Researcher: The target is the 4(4Fe-4S) polyferredoxin from Methanocella.

Target sequence: MARLTKNDNVCIHCHRCEAICTWAHESAFNPKRGRIIVDLEFPDVHKIRICIQCGRCADACPMDAFYQDFNLLTTSEQGIFRLDEDKCVGCGECVQVCPTNVLQFFPDIRMPRKCDFCLGEPQCVKYCPTHALSWALG

Starting minibinder: GYYYERIGYDDEGNTYIYPYYDKEDKIIYTLMFPDGDDPKFKDFKSLKELLDYAKKNNLKKIIEKIR

Structure prediction before any mutation:
């Protein structure tokens, strides 16, 4: 099973993961729009919030706007949950049920943006300077 | 690590400066900017060193945003 994992104890709060996430998805640097969130409380290290691929967002969606994409090379046993933007009505129910509180509602587009593991090549892992993030295919 | 705020940002989101504290509580200024298809991250021990690098490499929009 492909999964993203974290170790809060080695995180240095540089926020590169948030910045690279928005670069990978929006071709722009804006850590506030990251699909990964680093909670920063000086001097504490913890609370890298990541998508754990649990599917609760899909279960809560009244429009069934989340689907599992099984055609991605990153997982052969579990599809990646992805949002069909055409079906989303902007209700925000998915945000309320996210167990890691990583799913954010973006008012400008009236919908959430969910981590998709960069389709099997997580850029947040690639650019993490202390290896606080890891990617495993199974 | 430290509570982070943007101190430099262009409207297109192409360049960004933010501080953080390392494990020894020393402030580090990180500059992110595009370099072709790959973004680059460079760390500086002071904002002056960052600004000197930005001037040498023609990152003038980010210099103006800091002011």
């Amino acid at each position: 099973m492909a999964r993203l994992t974290k170790n809060d104890n080695v995180c240095i709060h540089c926020h590169r993961c948030e910045a690279i996430c928005t670069w990978a998805h929006e071709s722009a640097f804006n850590p506030k729009r990251g699909r990964i969130i680093v909670d920063l409380e000086f001097p504490d290290v913890h609370k890298i919030r990541i998508c754990i691929q649990c599917g609760r967002c899909a279960d809560a969606c009244p429009m069934d706007a989340f689907y599992q994409d099984f055609n991605l090379l990153t997982t052969s046993e579990q599809g990646i949950f992805r949002l069909d933007e055409d079906k989303c009505v902007g209700c925000g129910e998915c945000v309320q049920v996210c167990p890691t509180n990583v799913l954010q509602f973006f008012p400008d587009i009236r919908m959430p943006r969910k981590c998709d593991f960069c389709l099997g090549e997580p850029q947040c892992v690639k650019y993490c300077p202390t290896h606080a993030l890891s990617w495993a295919l199974g | 690590g430290y509570y982070y705020e943007r101190i430099g940002y262009d409207d297109e989101g192409n360049t960004y400066i933010y501080p953080y504290y390392d494990k020894e509580d020393k402030i580090i200024y990180t500059l992110m900017f595009p370099d072709g298809d790959d973004p680059k991250f460079k760390d500086f021990k002071s904002l002056k060193e960052l600004l000197d690098y930005a001037k040498k490499n023609n990152l003038k929009k980010i210099i103006e945003k800091i002011r």

Modeller: Every structure and binding effect here is inferred by computation, not measured.

Researcher: The first step is G13D+M32L. Binder Gly13, in a loop, grazes target Ala28 and Phe29, while Met32, on strand 3, rests against target Ala19 and Phe29.

Modeller: Predicted affinity is about level, so the starting design remains the running best. Asp13 has no stable contact, and Leu32 keeps only target Phe29, suggesting that methionine's reach is dispensable.

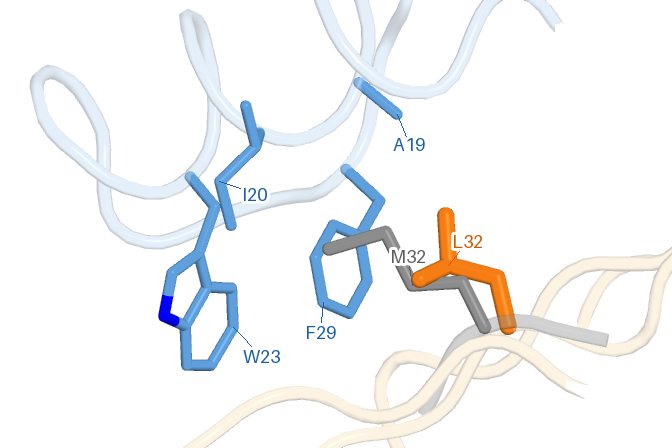
M32L beside target Ala19 and Phe29, with the old side chain gray, the new one orange and target residues blue. Each close-up shows one of several predicted models, with close polar atoms joined by dashes; a bond that most other predictions lack is treated as absent in the text.

Researcher: What about R6A+Y21F? Binder Arg6 brushes target Asn30, and Tyr21 brushes target Ile12.

Modeller: The pair is expected to make little difference and is dropped. Ala6 loses touch, Phe21 stays marginal, and binder Lys23 leaves target Ile12. These contacts seem peripheral.

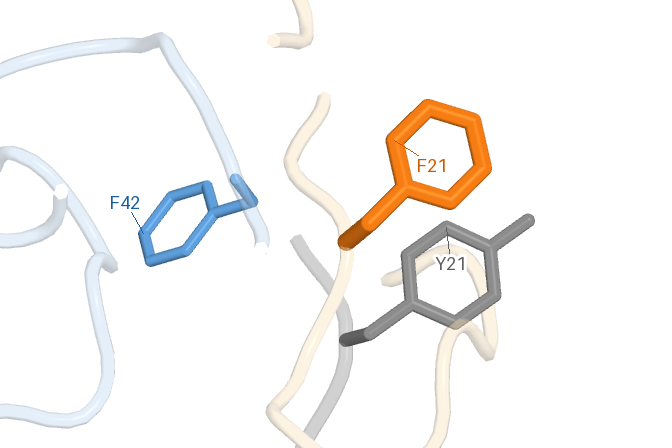
Y21F, shown with target Phe42.

Researcher: And Y3M+D37T+P39Y? Binder Tyr3 has no regular partner, Asp37 grazes target Trp23, and Pro39, on strand 4, nestles against target Ile20, Trp23 and Tyr127.

Modeller: This is predicted to destabilize the complex. No reliable pose emerges. Tyrosine may be too bulky for proline's hydrophobic niche, though the other substitutions could contribute.

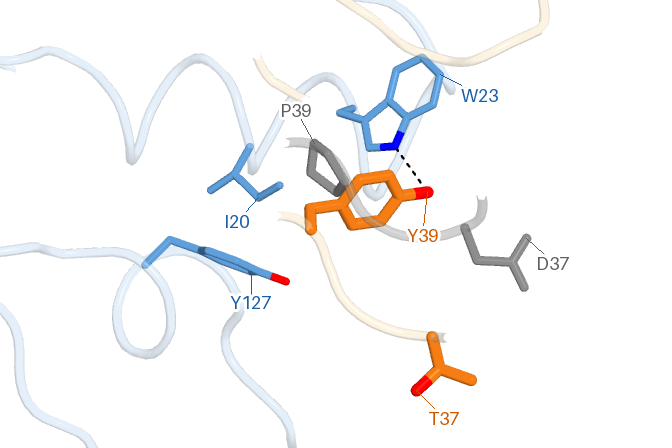
P39Y+D37T with target Ile20, Trp23 and Tyr127.

Researcher: Next is K23M+F41Y+D43Y. Binder Lys23 touches target Ile12. On strand 4, Phe41 lies against target Arg16, Ile20 and Tyr127, and Asp43 forms a salt bridge with that arginine.

Modeller: Predicted affinity falls, and the binder's placement becomes uncertain. Removing the charge that pairs with the arginine could be costly, as could pushing a hydroxyl into a largely nonpolar patch.

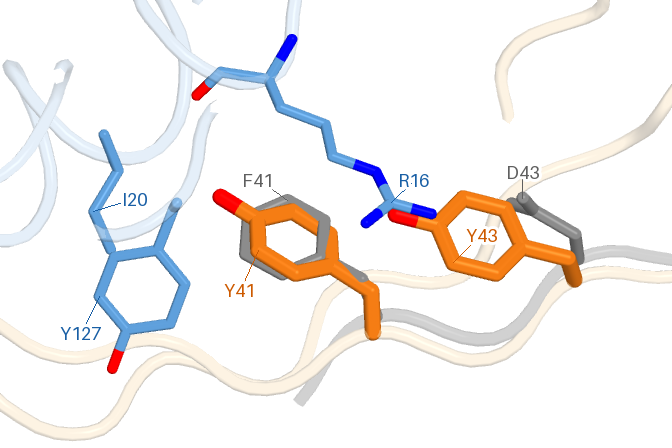
F41Y+D43Y, superposed on the earlier pose, with target Arg16, Ile20 and Tyr127.

Researcher: How does P34L+D38K+P39L fare? Both binder prolines touch target Trp23, Pro39 also meets target Ile20 and Tyr127, and Asp38 skims that tyrosine.

Modeller: It is expected to be a weaker binder, with no dependable pose. Compact proline rings often sit well on aromatic faces, so losing both may matter, but the charge reversal clouds that reading.

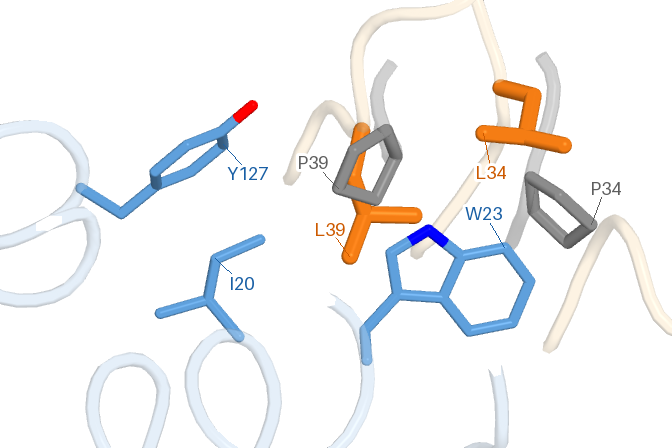
P39L+P34L with target Ile20, Trp23 and Tyr127.

Researcher: Then Y2S+M32Y. Binder Tyr2 lightly touches target His15, Leu40 and Phe42, and Met32 contacts target Ala19 and Phe29.

Modeller: Predicted affinity hardly moves, so neither is kept. Ser2 disengages, and Tyr32 adds target Arg16 in a shifted pose. Binder Tyr18 loses its hydrogen bonds to the target backbone, so gains and losses may cancel.

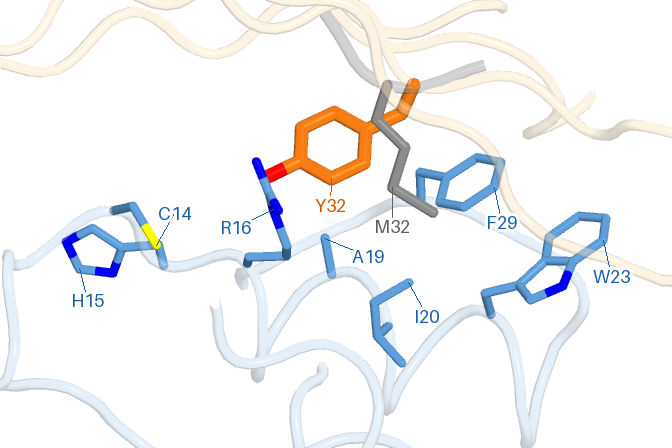
M32Y with target Arg16, Ala19 and Phe29.

Researcher: What of Y2I+Y16R+K23I? Binder Tyr2 is marginal, Tyr16 on strand 2 leans on target Phe29 and Pro31, and Lys23 meets target Ile12.

Modeller: These are expected to hurt, and the new contacts cannot be trusted. One possible cause is that charged arginine poorly replaces an aromatic ring against two nonpolar rings.

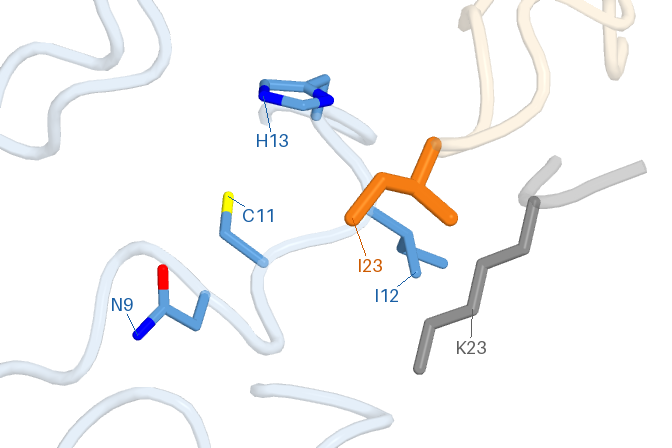
K23I with target Asn9, Ile12 and His13.

Researcher: And R6I+I17L+M32S? Binder Arg6 grazes target Asn30, Ile17 has no lasting target contact, and Met32 touches target Ala19 and Phe29.

Modeller: The set is predicted to destabilize the complex, leaving the pose unresolved. Polar serine may suit that surface badly, or Leu17 may disturb strand 2, since leucine favors strands less than isoleucine does.

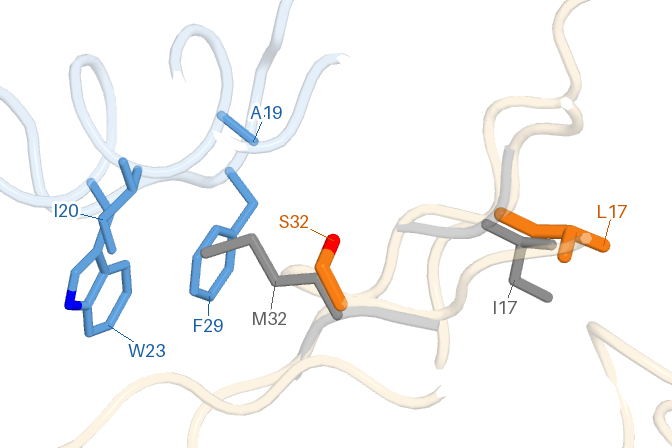
M32S+I17L with target Ala19 and Phe29.

Researcher: Now Y9I+Y18Q. Binder Tyr9 has no steady partner. Tyr18, on strand 2, touches target Cys14 and His15 and hydrogen-bonds to the backbone of target Cys14 and Arg16.

Modeller: Predicted affinity is much the same, and the starting design stays. Gln18 keeps only target His15. Binder Arg6 may compensate, gaining a hydrogen bond to that histidine, a salt bridge to target Glu18 and contact with target Pro31.

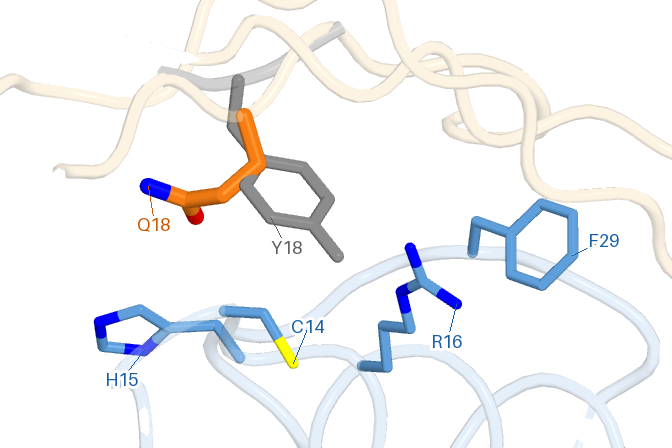
Y18Q with target Cys14, His15 and Arg16.

Researcher: What does E12L+M32L+G36V do? Binder loop residues Glu12 and Gly36 make no sustained contact, while Met32 meets target Ala19 and Phe29.

Modeller: It is expected to hurt, and gives no convincing pose. M32L was tolerated earlier, which casts suspicion on the loop substitutions. Valine may resist a backbone shape that glycine allows.

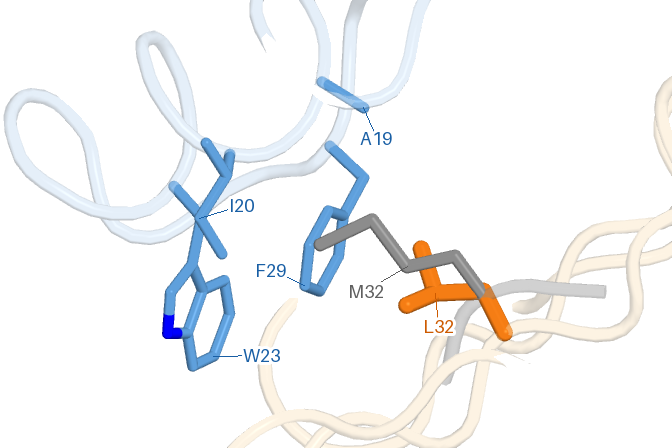
M32L with target Ala19, Trp23 and Phe29.

Researcher: Next, N14K+M32A. Binder Asn14, in a loop, just reaches target Trp23, and Met32 again lies on target Ala19 and Phe29.

Modeller: Predicted affinity rises sharply, making this the running best. Lys14 lies against target Trp23 and hydrogen-bonds to the backbone of target Ser27, plausibly because it combines a long hydrocarbon stem with a polar tip. Ala32 retains target Phe29, and its small size may allow a closer fit. Binder Pro39 gains a backbone hydrogen bond to target Tyr127, while binder Tyr18 loses its bond to target Arg16. Neither substitution can claim sole credit.

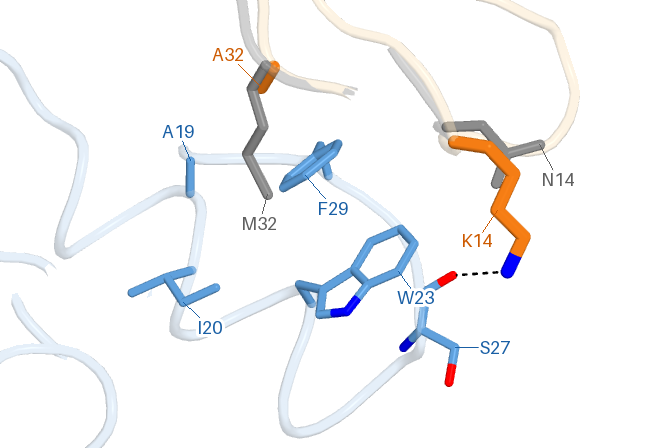
N14K+M32A with target Trp23, Ser27 and Phe29.

Researcher: On that design comes Y16G+F41Y. Binder Tyr16 covers target Phe29 and Pro31, and Phe41 now touches target Arg16, Ala19, Ile20 and Tyr127.

Modeller: It is expected to be a far weaker binder, and cannot be placed reliably. Glycine removes a ring and may loosen the strand. F41Y has now appeared in two unfavorable sets, though never alone.

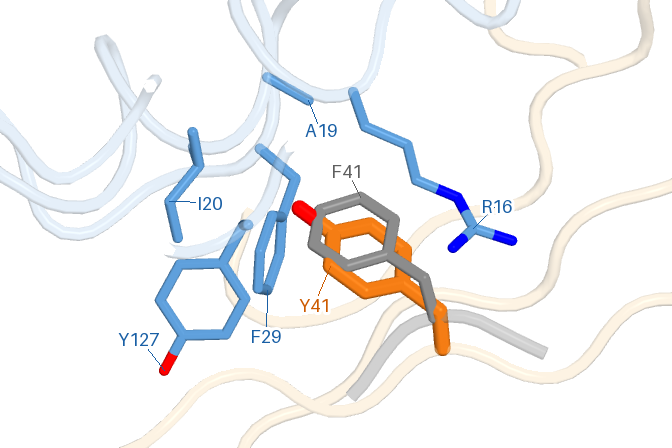
F41Y with target Arg16, Ala19, Ile20 and Tyr127.

Researcher: And Y4F+A32G+F41V? Binder Tyr4 touches target His15 and Pro31, Ala32 touches target Phe29, and Phe41 fills the patch around target Ile20.

Modeller: Predicted affinity falls. Phe4 keeps target Pro31, but Gly32 scarcely reaches target Phe29, and Val41 retains only target Arg16. The smaller side chains probably leave the hydrophobic surface underfilled.

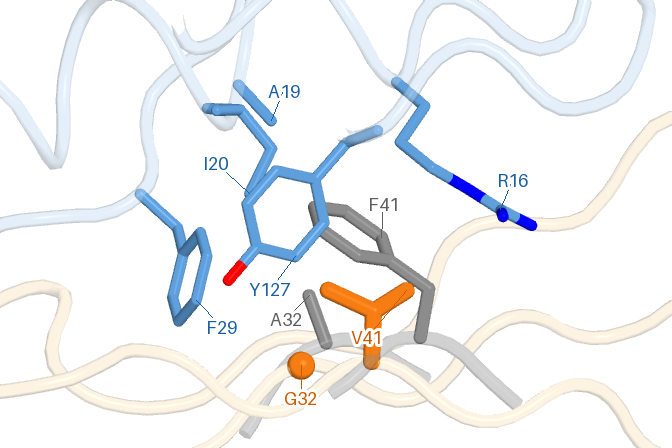
F41V+A32G with target Arg16, Ile20 and Phe29.

Researcher: How about Y4L+P39I? Binder Tyr4 meets target His15 and Pro31. Pro39 contacts target Ile20, Trp23, Phe29 and Tyr127, with a backbone hydrogen bond to the last.

Modeller: The expected effect is neutral, so the running best stands. Leu4 disengages, but Ile39 preserves all of proline's contacts. This suggests that a suitably sized nonpolar side chain can stand in for the ring.

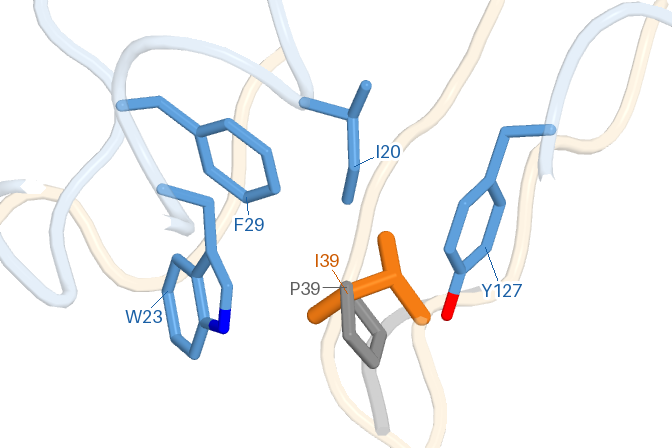
P39I with target Ile20, Trp23, Phe29 and Tyr127.

Researcher: Then Y2F+Y20F+F33V. Binder Tyr2 skims target Leu40, Tyr20 on strand 2 rests on target His13 and Cys14, and Phe33 grazes target Phe29.

Modeller: This is predicted to destabilize the complex. Phe2 loses its faint contact, while Phe20 and Val33 keep the same partners, so the contacts do not explain the result.

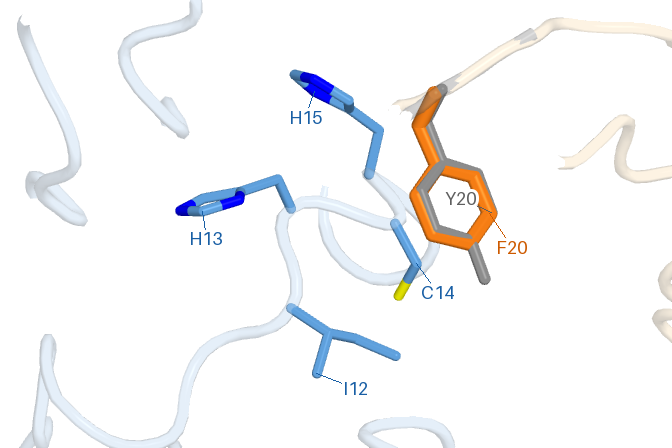
Y20F with target His13 and Cys14.

Researcher: What happens with Y3P+K14I? Binder Tyr3 now touches target Leu40, and Lys14 engages target Trp23 and Ser27.

Modeller: Predicted affinity falls steeply. Pro3 has no stable partner, Ile14 only brushes target Ala28 and Phe29, and binder Pro39 loses its hydrogen bond. Isoleucine lacks lysine's reach and hydrogen-bonding tip, which may account for much of the loss.

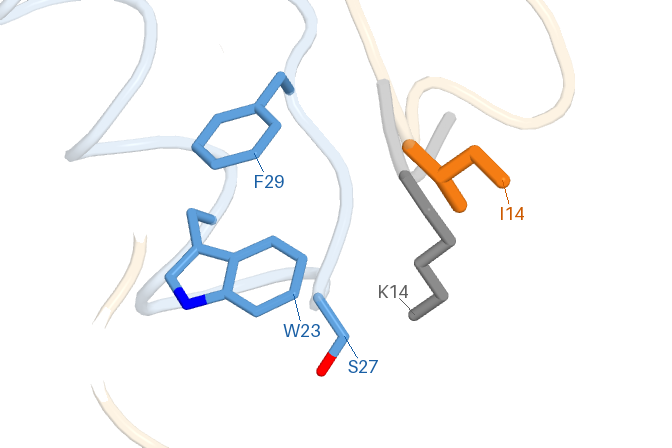
K14I with target Trp23, Ser27 and Phe29.

Researcher: And Y3P+Y21H+K40Y? Binder Tyr3 contacts target Leu40, Tyr21 grazes target Ile12 and His13, and Lys40 has no regular partner.

Modeller: These are expected to help, and all join the running best. Their own contacts are unchanged, but binder Tyr2 gains target His15 and Pro31, plus a backbone hydrogen bond to target Lys32. Proline may help position the N-terminal loop, although its effect is not isolated. Its acceptance here also points to K14I as the previous step's likelier problem.

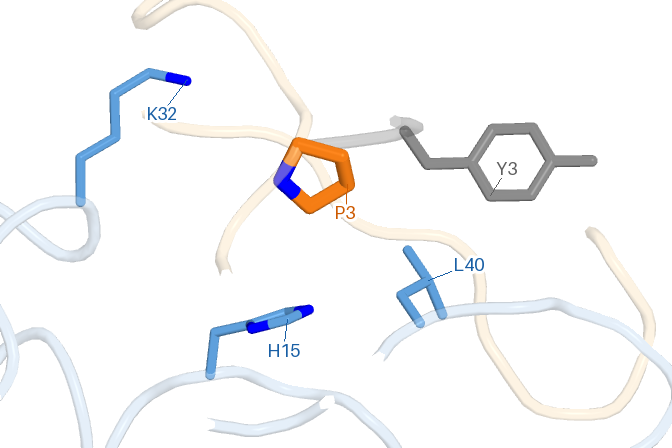
Y3P, with the two binders superposed, beside target His15, Lys32 and Leu40.

Researcher: What about Y9K+E24Y? Binder Tyr9, on strand 1, makes no lasting contact, and loop residue Glu24 skims target Phe42.

Modeller: The pair is predicted to stabilize the complex and is kept. Neither new residue holds a target contact. Binder Lys14 adds packing against target Ser27, while contacts with target Leu40 and Asn9 are lost. The contacts offer no clear explanation.

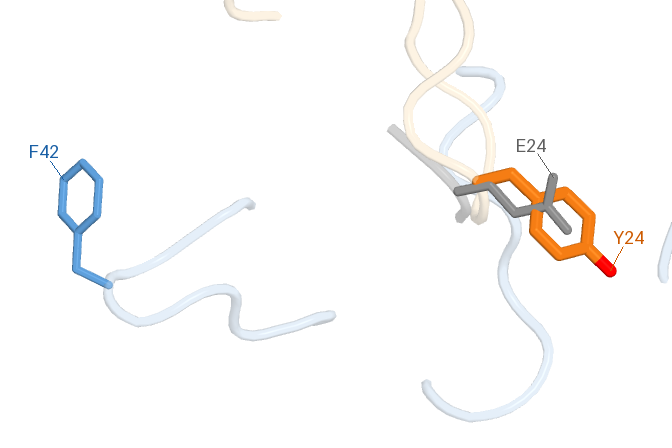
E24Y, shown with target Phe42.

Researcher: Which design is best overall?

Modeller: The one carrying Y3P+Y9K+N14K+Y21H+E24Y+M32A+K40Y. It is expected to be a far stronger binder than the start, and its interface is modelled with confidence.

Its sequence is: GYPYERIGKDDEGKTYIYPYHDKYDKIIYTLAFPDGDDPYFKDFKSLKELLDYAKKNNLKKIIEKIR

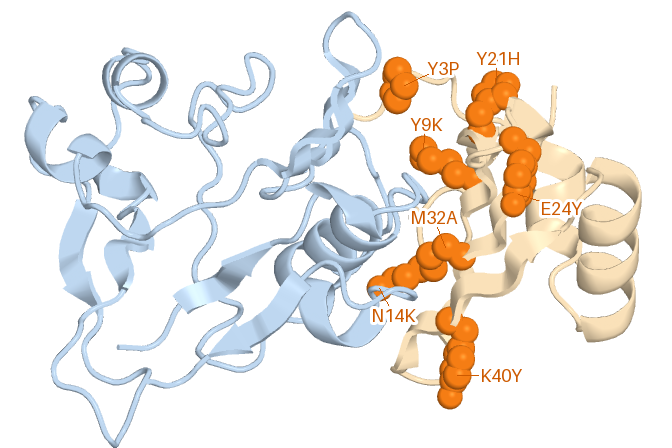
The final complex, with the target pale blue, the binder pale orange and side chains that differ from the start as orange spheres.

Researcher: What does this target want from a binder?

Modeller: The predictions favor well-fitted nonpolar groups over target Ile20, Trp23, Phe29 and Tyr127. The binder supplies Phe41, Pro34, proline or isoleucine at 39, and Ala32, which arrived alongside Lys14. That lysine spans target Trp23 to reach the backbone of target Ser27. Binder Tyr2, Tyr16, Tyr18 and Tyr20 lay aromatic rings along the target loops around His15 and Pro31, and binder Asp43 pairs with target Arg16.

The predictions argue against isoleucine at binder position 14, removing the ring at 16, serine or glycine at 32, and tyrosine or valine at 41. Those warnings all come from combined substitutions, so each is an inference.